Interface determinants of a minibinder against a DUF2087 protein

The target is a DUF2087 domain-containing protein from a Candidatus Saccharibacteria bacterium.

Target sequence: MVDMLLRFVNSEGQLVQWPAKQSNQSLVLMYLAGKFERDRMYTEREVNEVLKQWHTYGDWATVRRALVDHGFLIRDRNGTNYQVPKPASEQ

Starting 90-residue minibinder: EFFLFLFAGAFLYLYRNPFGFLAPFVLYLKKAKEKKPSEEYRRKVFSEFEKIFKEALKVLKKENRRDYRLMKEFYEDVKETYKRYMERER

Predicted structure:
């Protein structure tokens, strides 16, 4: 797991390739989820700008969709904004 | 080197984003493989990252079982990899 992540992330912290295996995809998505702030709403463009900074191969739409599909980002009900899932805050 | 240690101890990522520490951790591992810092330095830095891993797992356990399981599985792999790496350096 860690050795794969080390190969897929360059010395500048950018993802250099989208993994073919789904288990490897989950790991790189967890890594990329850390680039987003929890207390911030993101437009789709803002999400794309973060992903453009943290990957090198220009396919941010695939990565963005995967972040949502795996639950690392939540698209709001209006479909206009994204956010990191909030911690359990039912108090 | 020293600033990498500060990344482990200075970030608020644990409470704002439980995944945020992975970036400095990955960069540390890449640099440590290349520069081969002292065993004492590596042990201290890894100890600090272990504290962060454990706190991140506490947060994720409350929030999302899938994310918790993924981070836990990753953390176990990291510990095994670190143990093997330290044994080679002895």
């Amino acid at each position: 797991m860690v050795d794969m992540l080390l190969r897929f992330v360059n010395s500048e912290g950018q993802l250099v390739q989208w993994p073919a295996k789904q288990s490897n995809q989950s790991l790189v998505l967890m890594y990329l989820a850390g680039k987003f702030e929890r207390d911030r709403m993101y437009t789709e463009r803002e999400v794309n700008e973060v992903l453009k900074q943290w990957h090198t191969y220009g396919d941010w739409a695939t990565v963005r969709r995967a972040l949502v599909d795996h639950g690392f980002l939540i698209r709001d009900r209006n479909g206009t904004n994204y956010q990191v899932p909030k911690p359990a805050s039912e108090q | 080197e020293f600033f990498l240690f500060l990344f482990a101890g200075a970030f608020l990522y644990l409470y704002r984003n439980p995944f945020g520490f992975l970036a400095p951790f990955v960069l540390y591992l890449k640099k440590a493989k290349e520069k081969k810092p002292s065993e004492e330095y590596r042990r201290k830095v890894f100890s600090e990252f272990e504290k962060i891993f454990k706190e991140a797992l506490k947060v994720l356990k409350k929030e999302n079982r899938r994310d918790y399981r993924l981070m836990k599985e990753f953390y176990e792999d990291v510990k095994e990899t670190y143990k093997r790496y330290m044994e080679r350096e002895r």

The site is a largely helical surface. Target Val2, Leu5, Leu6, Leu27, Met30, Tyr31 and Phe72 form a hydrophobic patch, bordered by Arg38, His70 and accessible backbone groups. All structures and binding effects below are computed, and none has been measured. Mutated residues belong to the binder, and their contact partners to the target. Each design modifies the running best, initially the starting sequence, and its mutations are carried forward only where stated.

1. Phe19→Gln/Leu70→Asp/Phe74→Ile changes three residues that converge on target Met30. Should the binder carry these mutations, its predicted affinity will fall sharply. No reliable complex emerges, plausibly because polar groups suit this hydrophobic patch poorly.

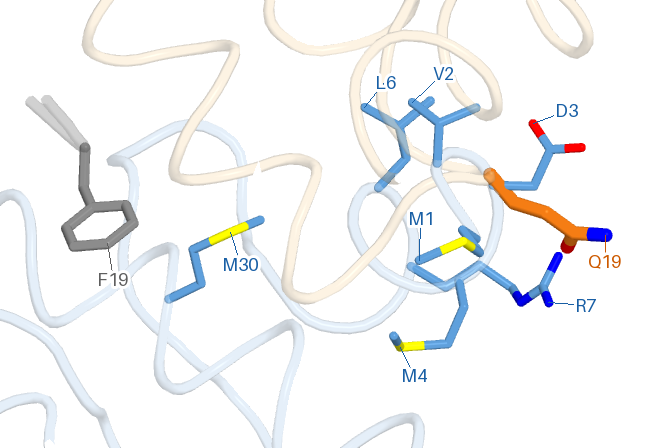
Phe19→Gln on the earlier pose, with target Met30; old side chain gray, new orange, target residues blue. Throughout, dashed lines are the polar contacts of just the one model drawn; the discussion ignores those that don't recur across predictions.

2. Gly20→Ser/Glu39→Ala/Asp67→His alters, respectively, a residue grazing target Gly34, one without steady contacts and one against Phe72. Predicted affinity is higher, and this design becomes the running best. His67 meets Gly71 and Phe72 and hydrogen-bonds to the His70 backbone. This fuller contact may explain the gain, although His67 is not tested alone.

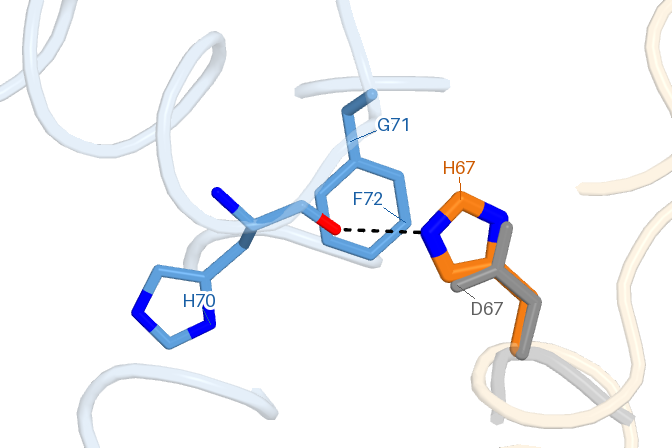
Asp67→His beside target His70, Gly71 and Phe72.

3. Leu22→Lys/Glu73→Ala/Asp77→Asn replaces a leucine on target Met30 and Tyr31 and two acids at Met1, with Asp77 also bonding to the Met1 and Val2 backbone. The model reports severely impaired binding. Placement becomes uncertain, perhaps because lysine brings charge into the patch while the target's amino terminus loses its acidic partners.

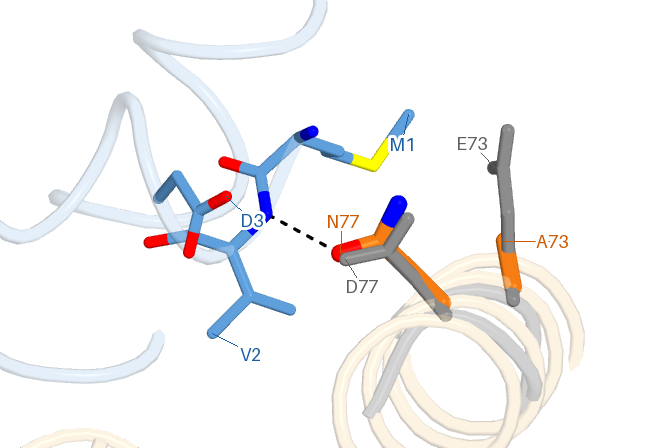
Glu73→Ala/Asp77→Asn beside target Met1, Val2 and Asp3.

4. Asn17→Pro/Leu29→Ala/Lys33→Phe changes an asparagine bonded to the backbone of target Ala33 and Phe36, a leucine against Leu6 and a lysine brushing it. With these mutations, affinity is expected to drop steeply. No binding mode is well defined, and proline's inability to donate hydrogen bonds may contribute.

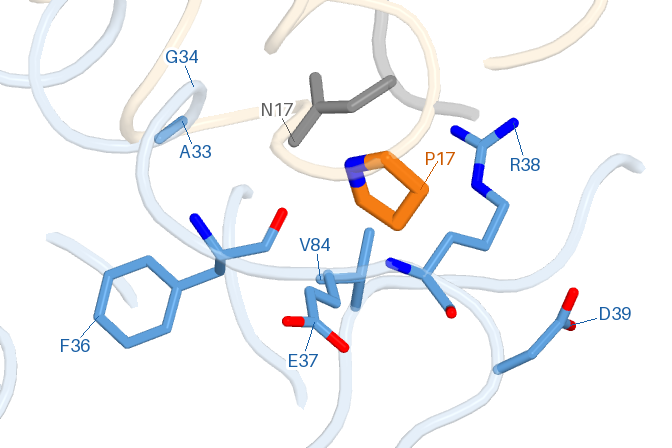
Asn17→Pro on the earlier pose, with target Ala33 and Phe36.

5. Phe19→Leu/Glu63→Asp/Phe74→His replaces both rings on target Met30 and shortens the acid paired with Arg38. Predicted affinity is far lower than for the running best. The complex is unresolved, possibly because leucine and the more polar histidine cover the patch less well.

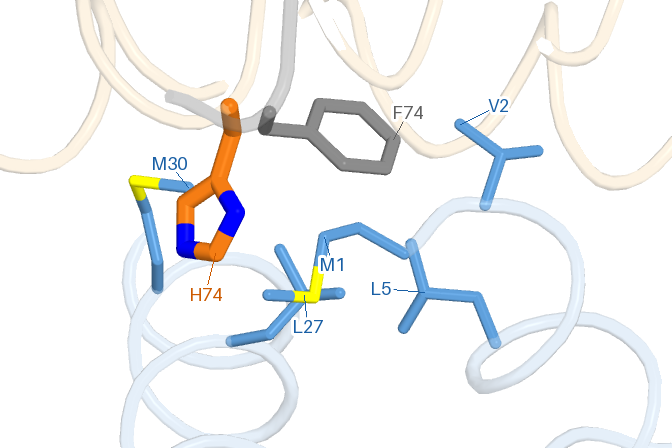
Phe74→His among target Val2, Leu5, Leu27 and Met30.

6. Arg16→Lys/Ala23→Lys/His67→Leu affects a loop residue near target Arg38, an alanine on Tyr31 and the histidine bonded to His70. The calculation gives greatly impaired binding, without a dependable pose. Lys23 may crowd Tyr31, and leucine has no side-chain group for hydrogen bonding.

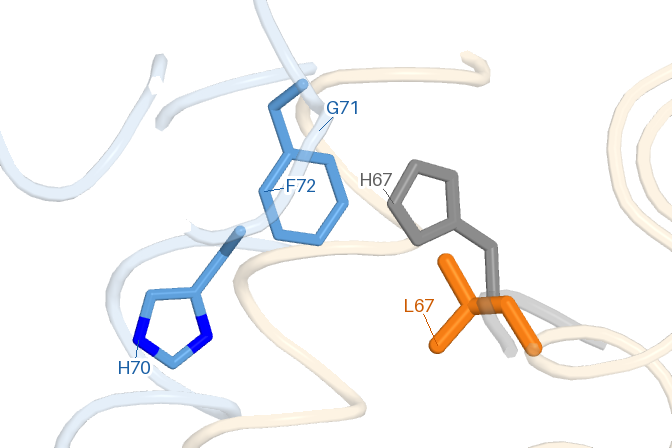
His67→Leu on the earlier pose, with target His70 and Phe72.

7. Val26→Gly/Glu73→His/Asp77→Gly changes a valine touching target Leu5, Val9 and Tyr31, and both acids at Met1. If the binder carries them, predicted affinity will fall markedly. Its position is unsettled; the glycines probably remove contacts and loosen two helices.

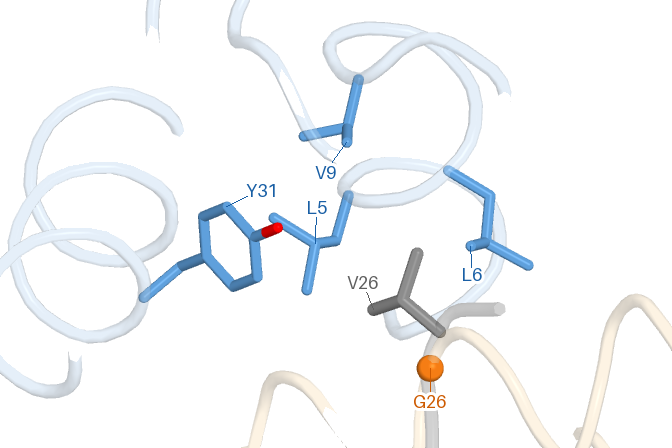
Val26→Gly beside target Leu5, Val9 and Tyr31.

8. Pro18→Glu/Lys30→Ser/Phe74→Tyr alters a proline skimming target Arg38, a lysine bonded to the Leu6 and Val9 backbone, and the ring on Leu5 and Leu27. Computed affinity is much lower, with no trustworthy complex. Serine may be too short to reach the backbone, and tyrosine's hydroxyl costly to bury.

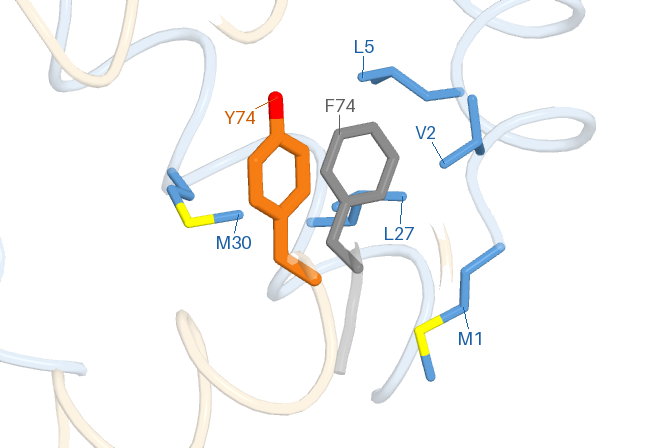
Phe74→Tyr among target Leu5, Leu27 and Met30.

9. Ala23→Ser/Ala39→Glu/Arg66→Lys changes the alanine on target Tyr31, a noncontacting position and an arginine hydrogen-bonded to His70. The model reports essentially unaltered binding, so the running best stands. Ser23 bonds to Lys35 while Lys66 loses steady contact; these effects may cancel, or both may be small.

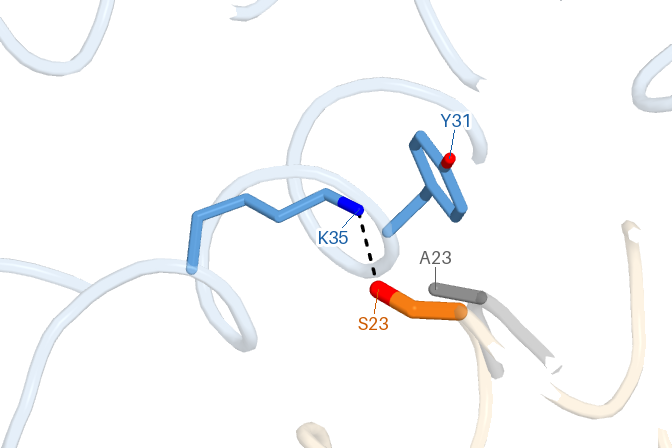
Ala23→Ser beside target Tyr31 and Lys35.

10. Phe19→Arg/Glu63→Thr/Arg66→Tyr replaces the ring on target Met30, Ala33 and Phe72, and the partners of Arg38 and His70. With this set, affinity is predicted to fall heavily. No clear arrangement results, plausibly because charge enters a nonpolar site and threonine cannot form the salt bridge.

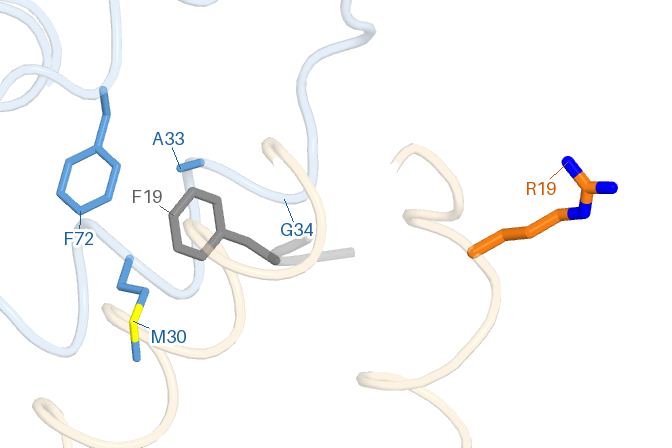
Phe19→Arg on the earlier pose, with target Met30, Ala33 and Phe72.

11. Phe19→Asn/Lys62→Ile/Met71→Leu changes the same ring, a lysine grazing target Ala88 and a methionine on Met30. Predicted affinity is far below that of the running best. The geometry is uncertain, but asparagine is probably too small and polar to replace phenylalanine.

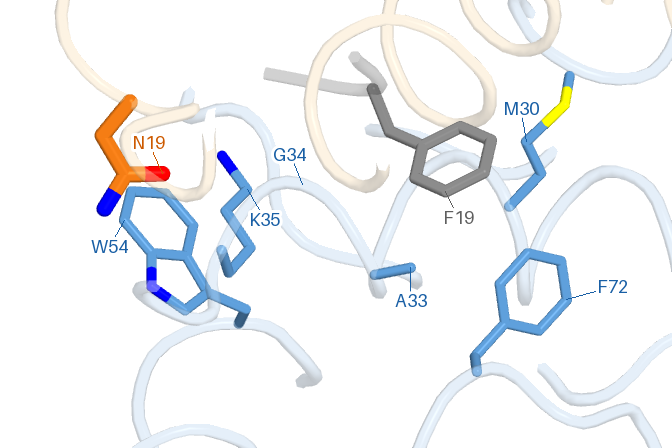
Phe19→Asn on the earlier pose, with target Met30 and Phe72.

12. Phe19→Ala/Lys30→Arg/Phe74→Met replaces both rings on target Met30 and the lysine bonded to Leu6 and Val9. Modelled binding is strongly impaired. Arg30 keeps those backbone bonds, whereas Ala19 retains only Met30 and Met74 only Leu5, suggesting that lost aromatic packing is responsible.

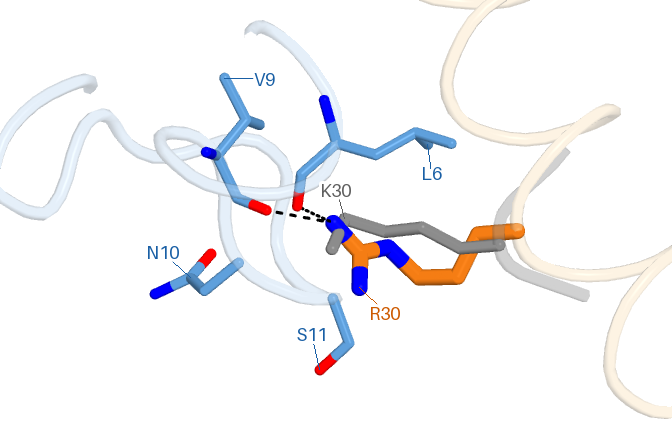
Lys30→Arg beside target Leu6, Val9, Asn10 and Ser11.

13. Glu1→Gln/Gly9→Ala/Ala23→Gly changes two noncontacting residues and the alanine on target Tyr31. Should the binder carry them, its predicted affinity will rise, and this design becomes the running best. Gly23 only brushes Tyr31 and Lys35, so the contacts do not explain the gain.

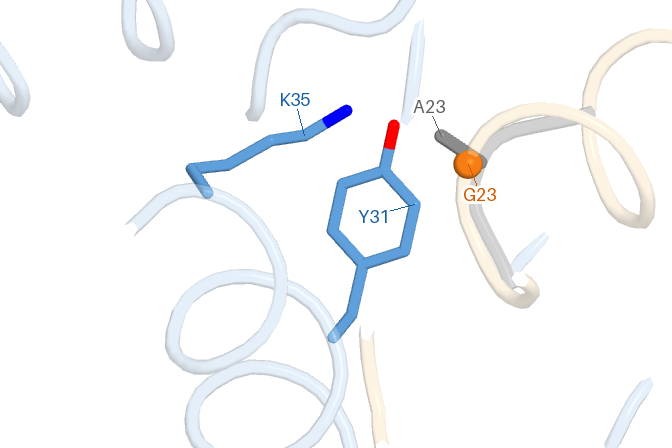
Ala23→Gly beside target Tyr31 and Lys35.

14. Arg66→Asn/Phe74→Val/Asp77→Arg alters partners of target His70, the hydrophobic patch and the amino-terminal backbone, respectively. Computed affinity is lower than for the running best. Asn66 disengages, Val74 scarcely reaches the patch, and Arg77 touches Met1 without the backbone bonds. Each loss could contribute.

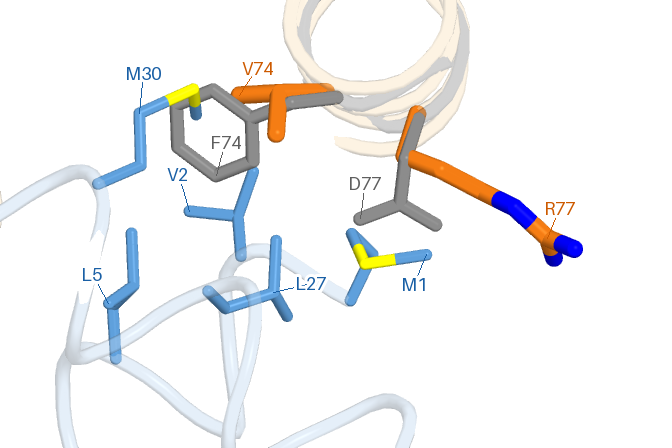
Phe74→Val/Asp77→Arg beside target Met1, Val2 and Met30.

15. Phe19→Leu/Leu22→Ala/Leu29→Phe changes two residues on target Met30 and one on Leu6. The model indicates severely impaired binding. Leu19 keeps only Phe72 and Ala22 hardly reaches Met30, while Phe29 adds Val2. Extra peripheral contact apparently cannot offset thinner central packing.

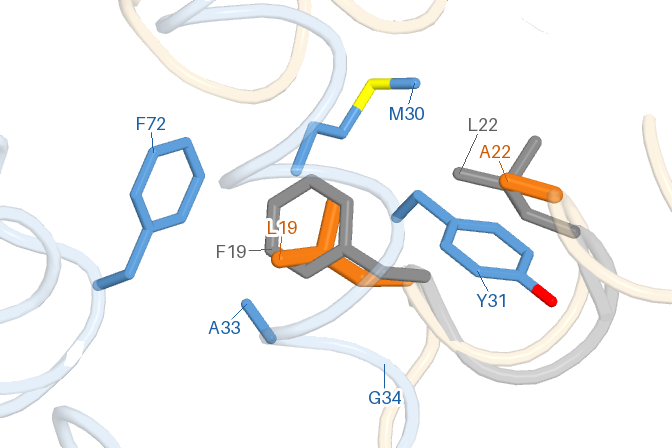
Phe19→Leu/Leu22→Ala beside target Met30, Tyr31 and Phe72.

16. Phe19→Met/Lys30→Arg/His67→Leu replaces two neighbours of target Phe72 and the lysine bonded to Leu6 and Val9. With these mutations, predicted affinity will drop sharply. No convincing complex forms. Since Arg30 keeps its bonds in design 12, the other two mutations are likelier causes.

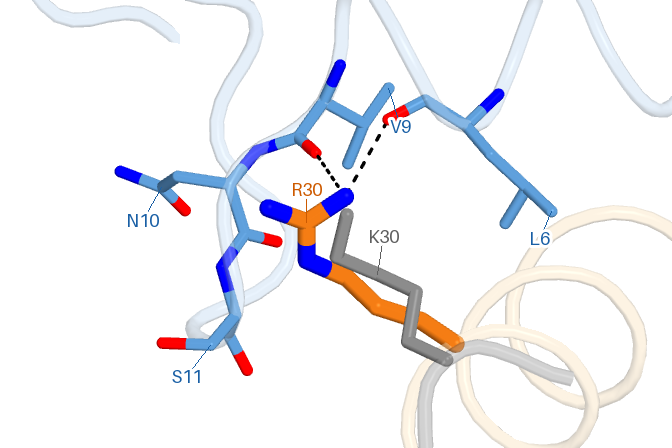
Lys30→Arg with target Leu6, Val9 and Asn10.

17. Asn17→Val/Arg66→Tyr/Val78→Leu alters partners of the target's Ala33 and Phe36 backbone, His70 and Val2. Predicted affinity is lower than for the running best. Tyr66 bonds to Ser26 and His70, and Leu78 stays on Val2. Val17 rests on Arg38 without asparagine's backbone bonds, a plausible source of the decline.

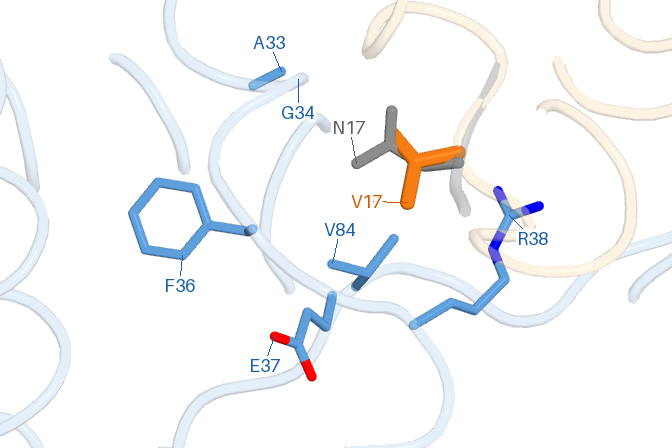
Asn17→Val beside target Ala33, Phe36 and Arg38.

18. Leu14→Val/Pro18→Val/Leu22→Phe changes a noncontacting leucine, the proline near target Arg38 and the leucine on Met30 and Tyr31. The calculation gives impaired binding. Phe22 keeps both partners, but binder Glu63 loses its Arg38 salt bridge and binder Thr81 leaves Val2, perhaps reflecting a shifted fit.

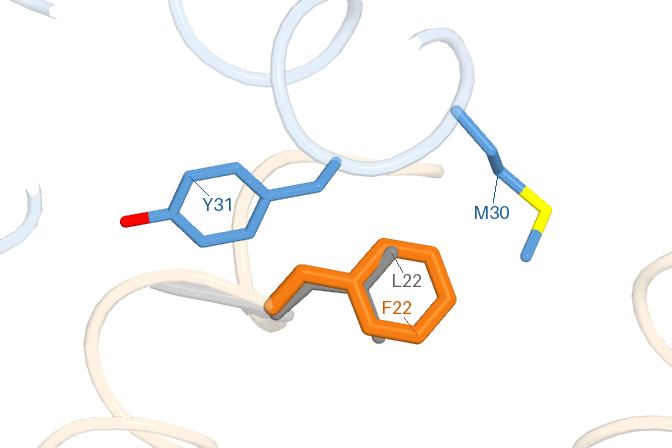
Leu22→Phe beside target Met30 and Tyr31.

19. Leu70→Val/Met71→Lys/Glu73→Lys replaces two residues on target Met30 and an acid at Met1. Should the binder carry them, affinity is expected to fall steeply. It cannot be placed reliably, possibly because valine reaches less far and Lys71 brings charge against Met30.

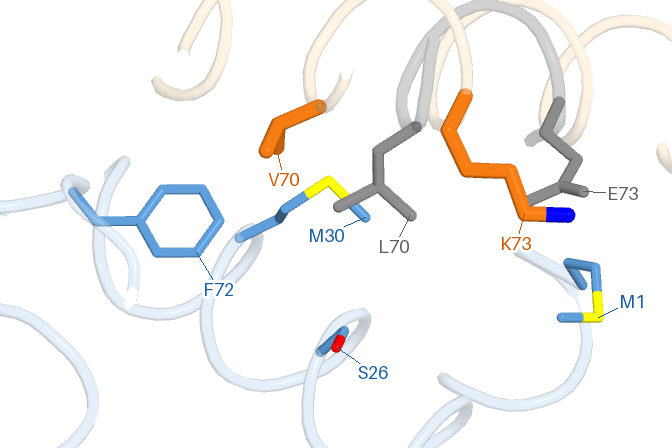
Leu70→Val/Glu73→Lys beside target Met1, Ser26 and Met30.

Design 13 is the overall best, with a confidently modelled interface and far better predicted binding than the start. It carries Glu1→Gln/Gly9→Ala/Gly20→Ser/Ala23→Gly/Glu39→Ala/Asp67→His.

Final sequence: QFFLFLFAAAFLYLYRNPFSFLGPFVLYLKKAKEKKPSAEYRRKVFSEFEKIFKEALKVLKKENRRHYRLMKEFYEDVKETYKRYMERER

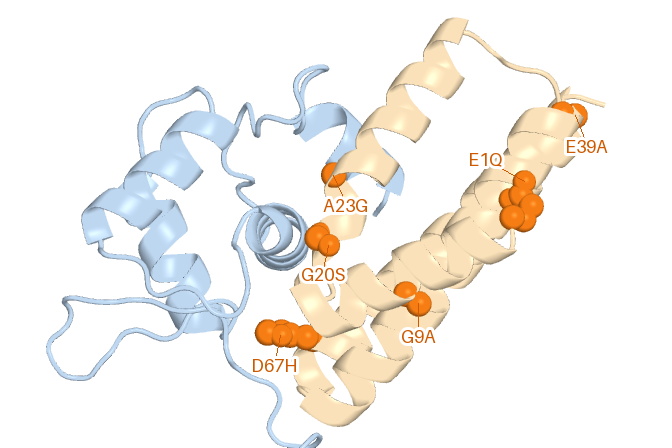
The final complex, with the target pale blue, the binder pale orange and side chains differing from the start as orange spheres.

Because mutations always come in groups, individual preferences remain inferences. The predictions favor a hydrophobic core of binder Phe19, Leu22, Leu70, Met71 and Phe74 around target Met30, extended by binder Val26. Every design replacing either phenylalanine fares worse. At the rim, they favor side chains that hydrogen-bond to target backbone, namely binder Asn17, Lys30, His67 and Asp77, together with Glu63 opposite target Arg38 and a small residue at binder position 23. They disfavor shrinking the core side chains, introducing charge or polarity among them, and giving up the backbone hydrogen bonds around them.